The target is the hydrogenase maturation factor HypA from Mucispirillum.

Target sequence: MHETGIAQSILDIALKTAEENGAKKINNVGVRIGKMSAVDEASLRFAFDALKAGTIAENSEFEYMEVALTGRCEECGNESELDGYFVLCPKCSSGRVKILTGSELEVAYIDVD

Starting nanobody, numbered sequentially along the chain: QVQLVESGGGSVQAGGSLRLSCAASGRTSSLLMMAWFRQAPGKERENVAVIILIGGTTYYAESVKGRFTISRDNAKNTVYLQMNSLKPEDTAVYYCAAAHGIWLSRPSPEDYAYWGQGTQVTVSS

In silico complex, binder last:
């Protein structure tokens, strides 16, 4: 996925939500992006800023909310923050870890007039 | 700073009705969402109903759909929950919650910045 395509999807969702609710202006768009999504924040922000021109989101602020990669070990039950691509339980070294968070790619909220 | 005060709770027999009120005060003009949550003994707090204040769009938990109605009084910054055809499993503490944004991901308690103290609803057989 390219950040431009992700930014367009975010903007489309924000505009649709605002329209469905009779909003006149979007002030903020908050996105929840998991650490495993491999999204570059600066690139996403740049693309969103370019795409929002001429829309009711044109003067909106973009809030990037990174979600940590977390998991639960299926061997010992430990829940912890995990480090990137190395999905091993930090307590018992098991590779059997269920991912709980860190794959999010979503519009979390909008703030509108 | 927003304060929320619930009222209207009480005891009622199964099949009865109650109307809860949530009065918002303080910096209320920027609120965009209000919701009712409930928590039964030994259970986690769950969303019951949501209203998006600028457009009036509503959402309901499946367990209350068709029986409960969320609404608002524009002049008074007050949100209501009309609860009809009450069942014993509706017994819980009901909480009013509010947020400054329209939260899209799901009705999670973490998405609401302001909470009331709660009002008890008890439904007997």
């Amino acid at each position: 996925m390219h950040e431009t395509g992700i930014a367009q999807s975010i903007l489309d969702i924000a505009l649709k939500t605002a329209e469905e609710n009779g909003a006149k202006k979007i002030n903020n768009v908050g996105v929840r992006i998991g650490k495993m999504s491999a999204v570059d924040e600066a690139s996403l922000r740049f693309a969103f800023d370019a795409l929002k021109a001429g829309t009711i989101a044109e003067n909106s602020e973009f809030e990037y909310m990174e979600v940590a990669l977390t998991g639960r070990c299926e061997e010992c039950g430990n829940e912890s923050e995990l480090d990137g691509y190395f999905v091993l339980c930090p307590k018992c070294s098991s590779g059997r870890v269920k991912i709980l968070t860190g794959s999010e790619l979503e519009v979390a909220y909008i703030d509108v007039d | 700073q927003v304060q929320l005060v619930e009222s209207g709770g009480g005891s009622v027999q199964a099949g009865g009705s109650l109307r809860l009120s949530c009065a918002a005060s303080g910096r209320t003009s920027s609120l965009l969402m209000m919701a009712w949550f409930r928590q039964a003994p030994g259970k986690e707090r769950e969303n019951v109903a949501v209203i998006i204040l600028i457009g009036g769009t509503t959402y309901y938990a499946e367990s209350v759909k068709g029986r409960f109605t969320i609404s608002r009084d524009n002049a008074k910054n007050t949100v209501y929950l009309q609860m009809n055809s009450l069942k014993p499993e509706d017994t819980a503490v009901y909480y009013c919650a509010a947020a400054h944004g329209i939260w899209l991901s799901r009705p999670s308690p973490e998405d609401y910045a302001y909470w009331g103290q709660g009002t008890q609803v008890t439904v007997s057989s």

Every structure and effect described here rests on computational prediction, not on measurement.

Problem: Say whether histidine in place of the binder's Ile52, with alanine in place of Pro109, raises predicted binding.

Solution: It doesn't; it lowers it sharply. Ile52, in CDR2, rests against Asn21 on a target helix, while Pro109, in CDR3, has no steady contact. The variant cannot be placed on the target with confidence, and neither mutation can be blamed alone. The starting design remains the baseline.

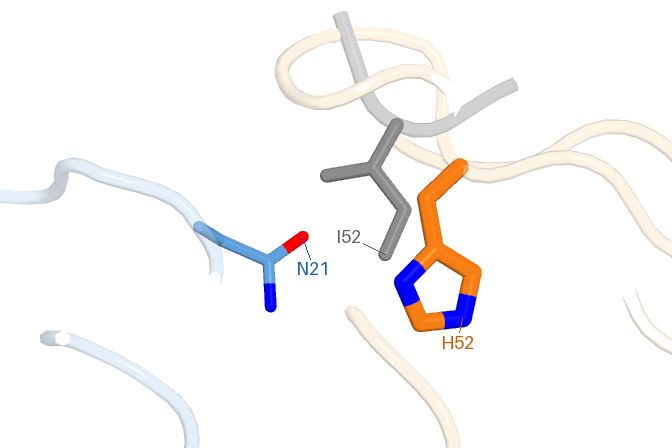
Histidine (orange) in place of Ile52 (gray), with target Asn21 in blue. In every panel, a dashed line is a polar contact in that particular model; the discussion ignores those that don't recur across predictions.

Problem: With isoleucine in place of Gly101 and phenylalanine in place of Trp103, is binding tightened or loosened?

Solution: Loosened, by the look of the prediction. In CDR3, Gly101 grazes target Tyr109 and Ile110, and Trp103 lies against the target strand at Ala108 and Tyr109. A smaller ring may cover that strand less well, but no reliable pose emerges and the two effects cannot be separated.

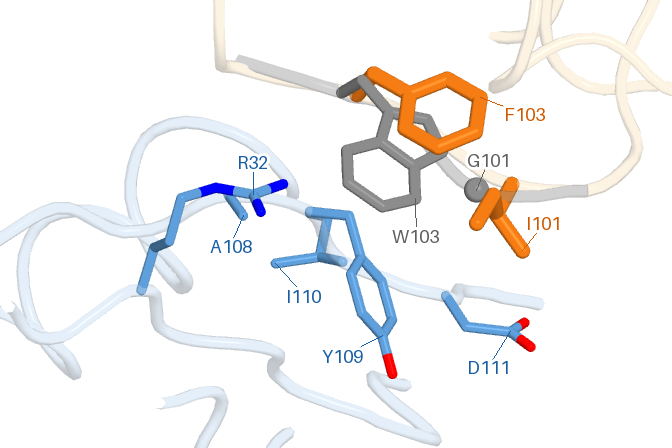
Isoleucine in place of Gly101 and phenylalanine in place of Trp103, with target Ala108 through Asp111.

Problem: Is leucine in place of Ile102 tolerated without loss of affinity?

Solution: No, much of the predicted affinity is lost. Ile102, in CDR3, packs against target Asn21 and Ile110, and its backbone hydrogen-bonds to that of Ile110. Leucine is similarly hydrophobic but branches farther from the backbone, so shape probably matters here, although the variant's placement is uncertain.

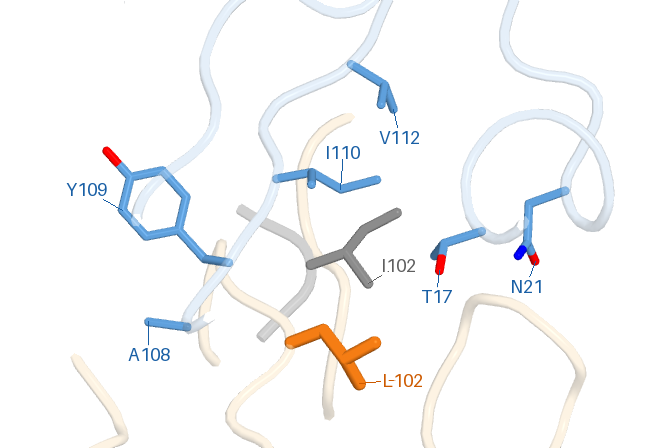
Leucine in place of Ile102, with target Thr17, Asn21, Ile110 and Val112.

Problem: Might the design with glycine in place of Ser105 be expected to bind more poorly?

Solution: No; it is predicted to bind far better, and it becomes the baseline. Ser105, in CDR3, hydrogen-bonds to target Arg32, whereas glycine makes no lasting contact. The contacts do not explain the gain; perhaps glycine lets the loop settle more comfortably.

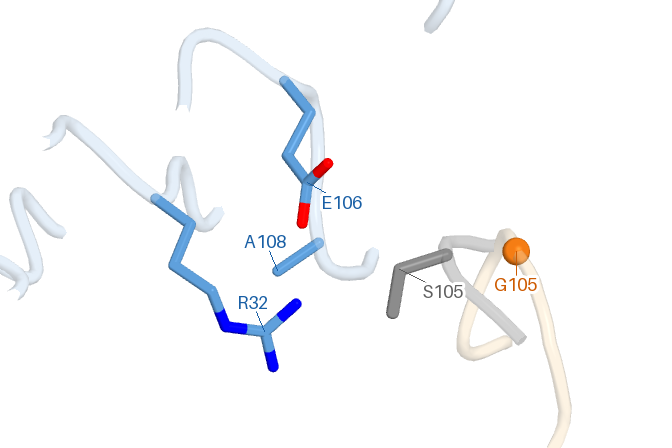
Glycine in place of Ser105, with target Arg32, Glu106 and Ala108.

Problem: Say whether tryptophan in place of Leu32, with isoleucine in place of Gly101, raises binding.

Solution: It doesn't; predicted binding falls steeply. Leu32, in CDR1, sits against target Asp111 and Val112, and Gly101 skims the same strand. Both mutations add bulk, but without a dependable pose, crowding is only a guess.

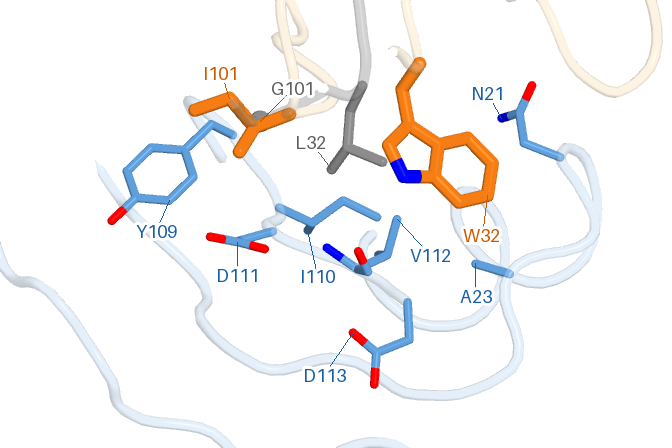
Tryptophan in place of Leu32 and isoleucine in place of Gly101, with target Asn21, Ala23 and Tyr109 through Asp113.

Problem: With tryptophan in place of Leu32 and histidine in place of Ile52, is binding tightened or loosened?

Solution: Tightened, going by the prediction, and both mutations join the baseline. Where leucine meets target Asp111 and Val112, the broad tryptophan ring spans Asn21, Ala23, Val112 and Asp113, bridging the ends of the helix and strand. His52 only brushes target Asn21, but the binder's Gly55 gains a backbone hydrogen bond to it, and Ile102 gains packing, including against target Thr17. Tryptophan's reach is a plausible cause, though neither mutation is made alone.

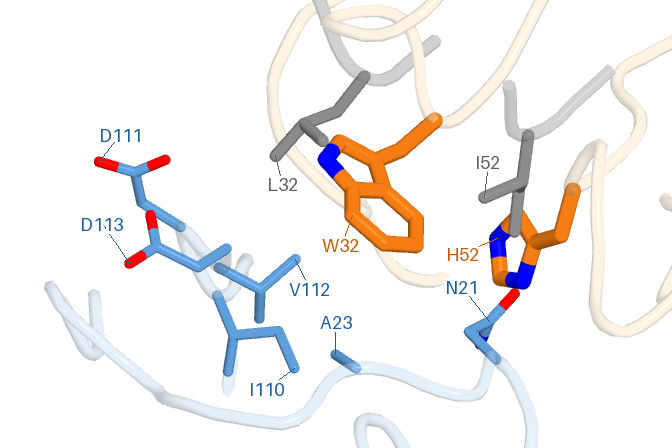
Tryptophan in place of Leu32 and histidine in place of Ile52, with target Asn21, Ala23 and Ile110 through Asp113.

Problem: Is methionine in place of Gly55 tolerated without loss of affinity?

Solution: No, computed affinity drops heavily. Gly55, in CDR2, supplies the backbone hydrogen bond to target Asn21. The variant has no trustworthy pose, but a long side chain may disturb a loop shape that glycine adopts easily.

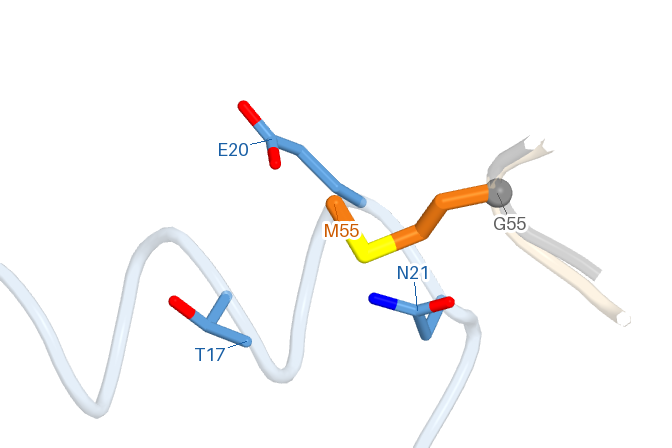
Methionine in place of Gly55, laid onto the baseline pose, with target Thr17, Glu20 and Asn21.

Problem: Might the design with isoleucine in place of Thr57 be expected to bind more poorly?

Solution: Yes, much poorer binding is expected. Thr57, in CDR2, lightly touches target Glu20, and isoleucine grazes Glu20 and Asn21. The larger changes lie elsewhere: target Asn21 loses its packing with the binder's Ile54 and its hydrogen bond with Gly55. A new bond from His52 to Asn21, and packing of Leu104 against target Tyr109, apparently fail to compensate.

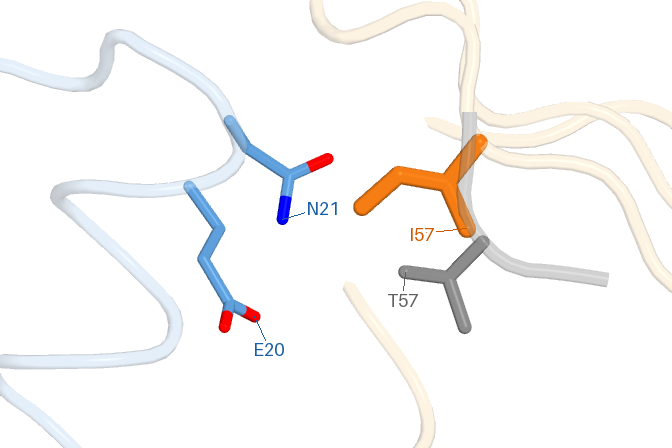
Isoleucine in place of Thr57, with target Glu20 and Asn21.

Problem: Say whether arginine in place of Leu104 raises binding.

Solution: It doesn't; it greatly lowers modelled binding. Leu104, in CDR3, leans on target Val107 and pairs backbone to backbone with Ala108. A long, charged side chain probably suits this nonpolar spot badly, though its position is not predicted with confidence.

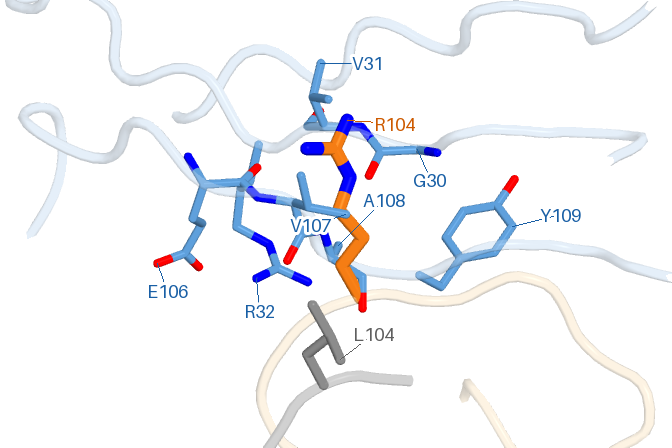
Arginine in place of Leu104, laid onto the baseline pose, with target Arg32 and Glu106 through Tyr109.

Problem: With alanine in place of Thr57, is binding tightened or loosened?

Solution: Loosened a great deal, according to the prediction. No convincing pose results, and threonine's faint contact with target Glu20 does not account for the loss. Since larger and smaller nonpolar residues both fare badly, its hydroxyl may help organize CDR2.

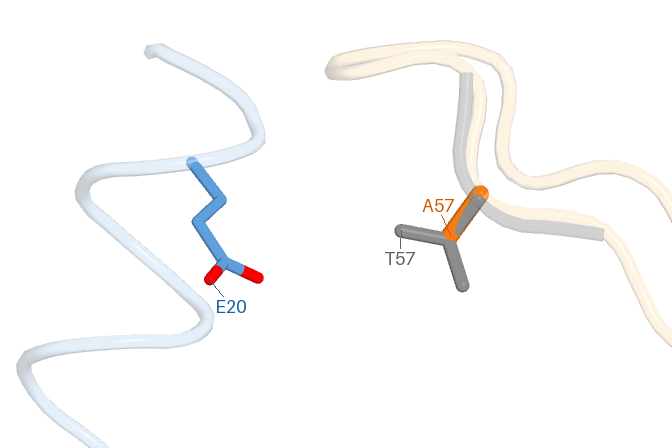
Alanine in place of Thr57, laid onto the baseline pose, with target Glu20.

Problem: Is valine in place of Ile102 tolerated without loss of affinity?

Solution: No, the predicted loss is large. Ile102 now reaches Thr17 and Asn21 on the target helix and Ile110 and Val112 on the strand. Valine keeps the backbone hydrogen bond but packs only against Thr17. One carbon smaller, it seems unable to fill the space between helix and strand.

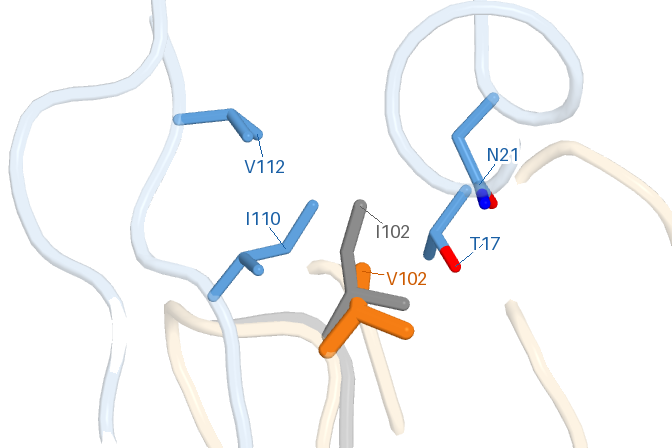
Valine in place of Ile102, with target Thr17, Asn21, Ile110 and Val112.

Problem: Might the design with isoleucine in place of Leu104 be expected to bind more poorly?

Solution: Yes, far poorer binding is expected. Branching next to the backbone may spoil leucine's fit against target Val107 or its pairing with Ala108, though there is no reliable pose to check. Hydrophobicity alone appears insufficient.

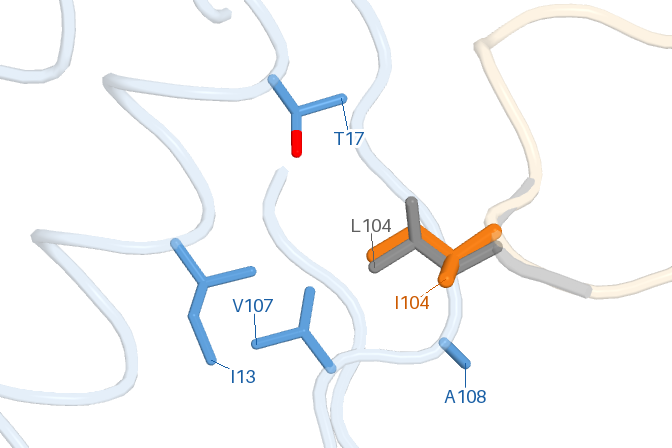
Isoleucine in place of Leu104, with target Ile13, Thr17, Val107 and Ala108.

Problem: Say whether methionine in place of Ile102 raises binding.

Solution: It doesn't; computed binding is much weaker. Methionine retains the packing against target Thr17, Asn21, Ile110 and Val112 and the backbone hydrogen bond, so the contacts leave the loss unexplained. Its flexible chain may cost more to hold still than isoleucine's.

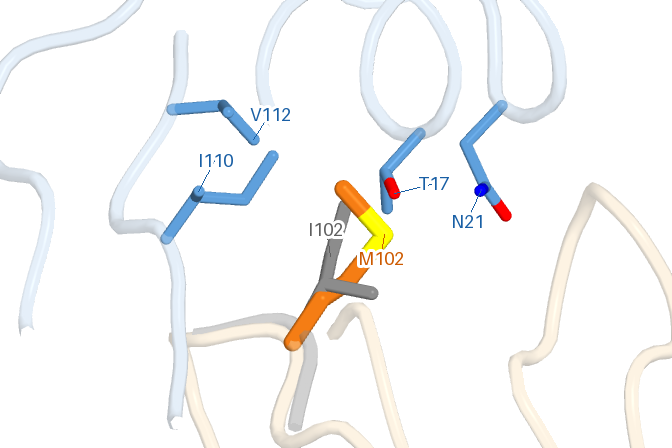
Methionine in place of Ile102, with target Thr17, Asn21, Ile110 and Val112.

Problem: With leucine in place of Trp103, is binding tightened or loosened?

Solution: Greatly loosened, by the look of the prediction. The variant finds no well-defined pose. Leucine presumably cannot replace the wide, flat surface that tryptophan lays over target Ala108 and Tyr109.

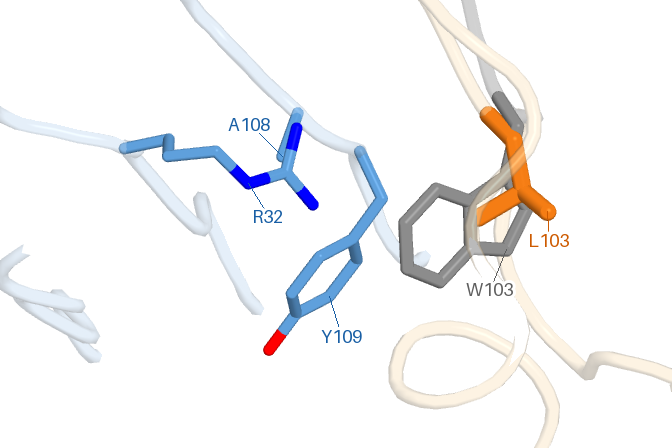
Leucine in place of Trp103, with target Arg32, Ala108 and Tyr109.

Problem: Is isoleucine in place of Gly101, on its own, tolerated without loss of affinity?

Solution: Yes, and predicted affinity even improves, making this the baseline. Glycine scarcely reaches target Ile110, whereas isoleucine, a residue well suited to strands, packs against Tyr109 and Asp111. The binder's Leu104 also gains target Tyr109, while Ile102 loses target Thr17. The two earlier designs containing this mutation may therefore suffer from their partner mutations or their different baselines.

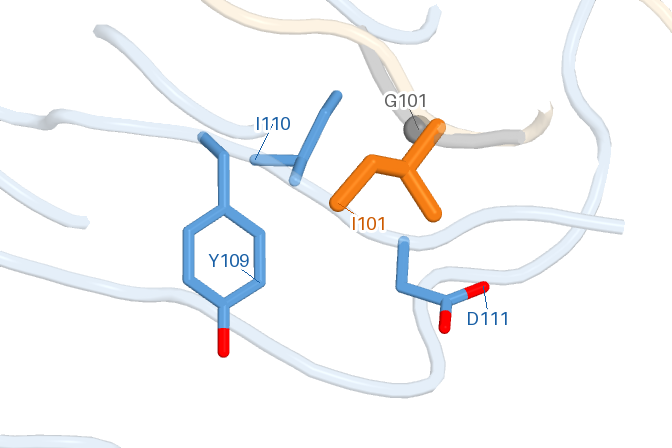
Isoleucine in place of Gly101, with target Tyr109, Ile110 and Asp111.

Problem: Might the design with threonine in place of His52 be expected to bind more poorly?

Solution: Yes, much poorer binding is expected. Histidine hardly touches target Asn21 and threonine hydrogen-bonds to it, so the contacts offer no explanation. Histidine may instead support neighboring binder residues.

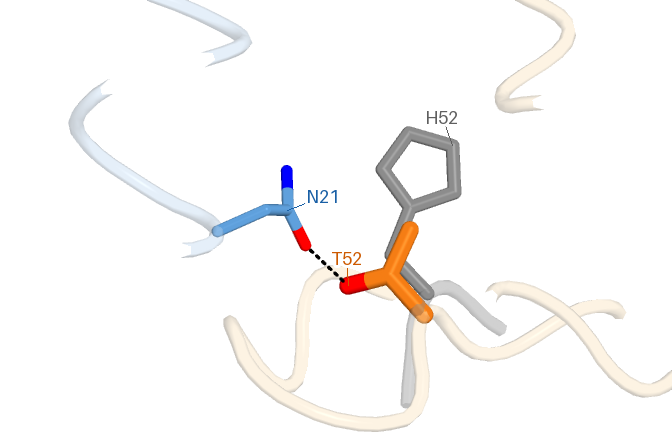
Threonine in place of His52, with target Asn21.

The best design carries tryptophan in place of Leu32, histidine in place of Ile52, isoleucine in place of Gly101 and glycine in place of Ser105. Its interface is modelled with confidence, and it is predicted to bind far better than the starting nanobody.

Final sequence: QVQLVESGGGSVQAGGSLRLSCAASGRTSSLWMMAWFRQAPGKERENVAVIHLIGGTTYYAESVKGRFTISRDNAKNTVYLQMNSLKPEDTAVYYCAAAHIIWLGRPSPEDYAYWGQGTQVTVSS

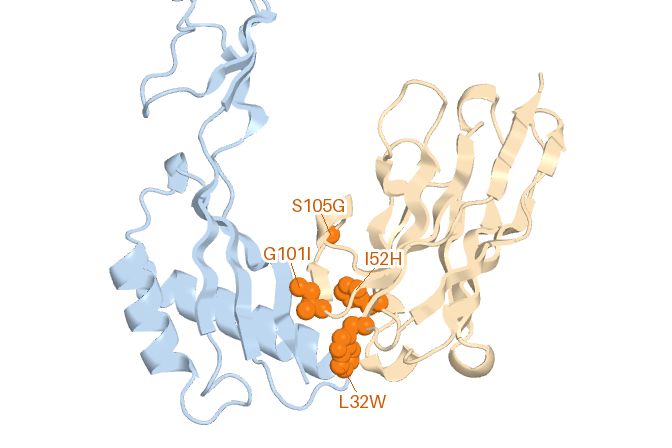
The whole final complex, with the target pale blue, the binder pale orange and the side chains that differ from the start as orange spheres.

The predictions favor a binder whose CDR3 runs along the target strand, with the backbones of positions 102 and 104 hydrogen-bonded to target Ile110 and Ala108. The preferred side chains are hydrophobic and specific in shape: isoleucine at 101 against target Tyr109 and Asp111, isoleucine at 102 between helix and strand, tryptophan at 103 over Ala108 and Tyr109, and leucine at 104 beside Val107, followed by glycine at 105. Around target Asn21, they favor tryptophan at 32 together with histidine at 52, with the binder's Ile54, Gly55 and Thr57 left in place.

They disfavor reshaping Ile102 or Leu104 even conservatively, placing arginine at 104, shrinking Trp103, adding bulk at 55 and making 57 nonpolar. Nor do they reliably reward an extra hydrogen bond: serine at 105 and threonine at 52 each make one with the target, yet each is predicted to do far worse than a residue that makes none.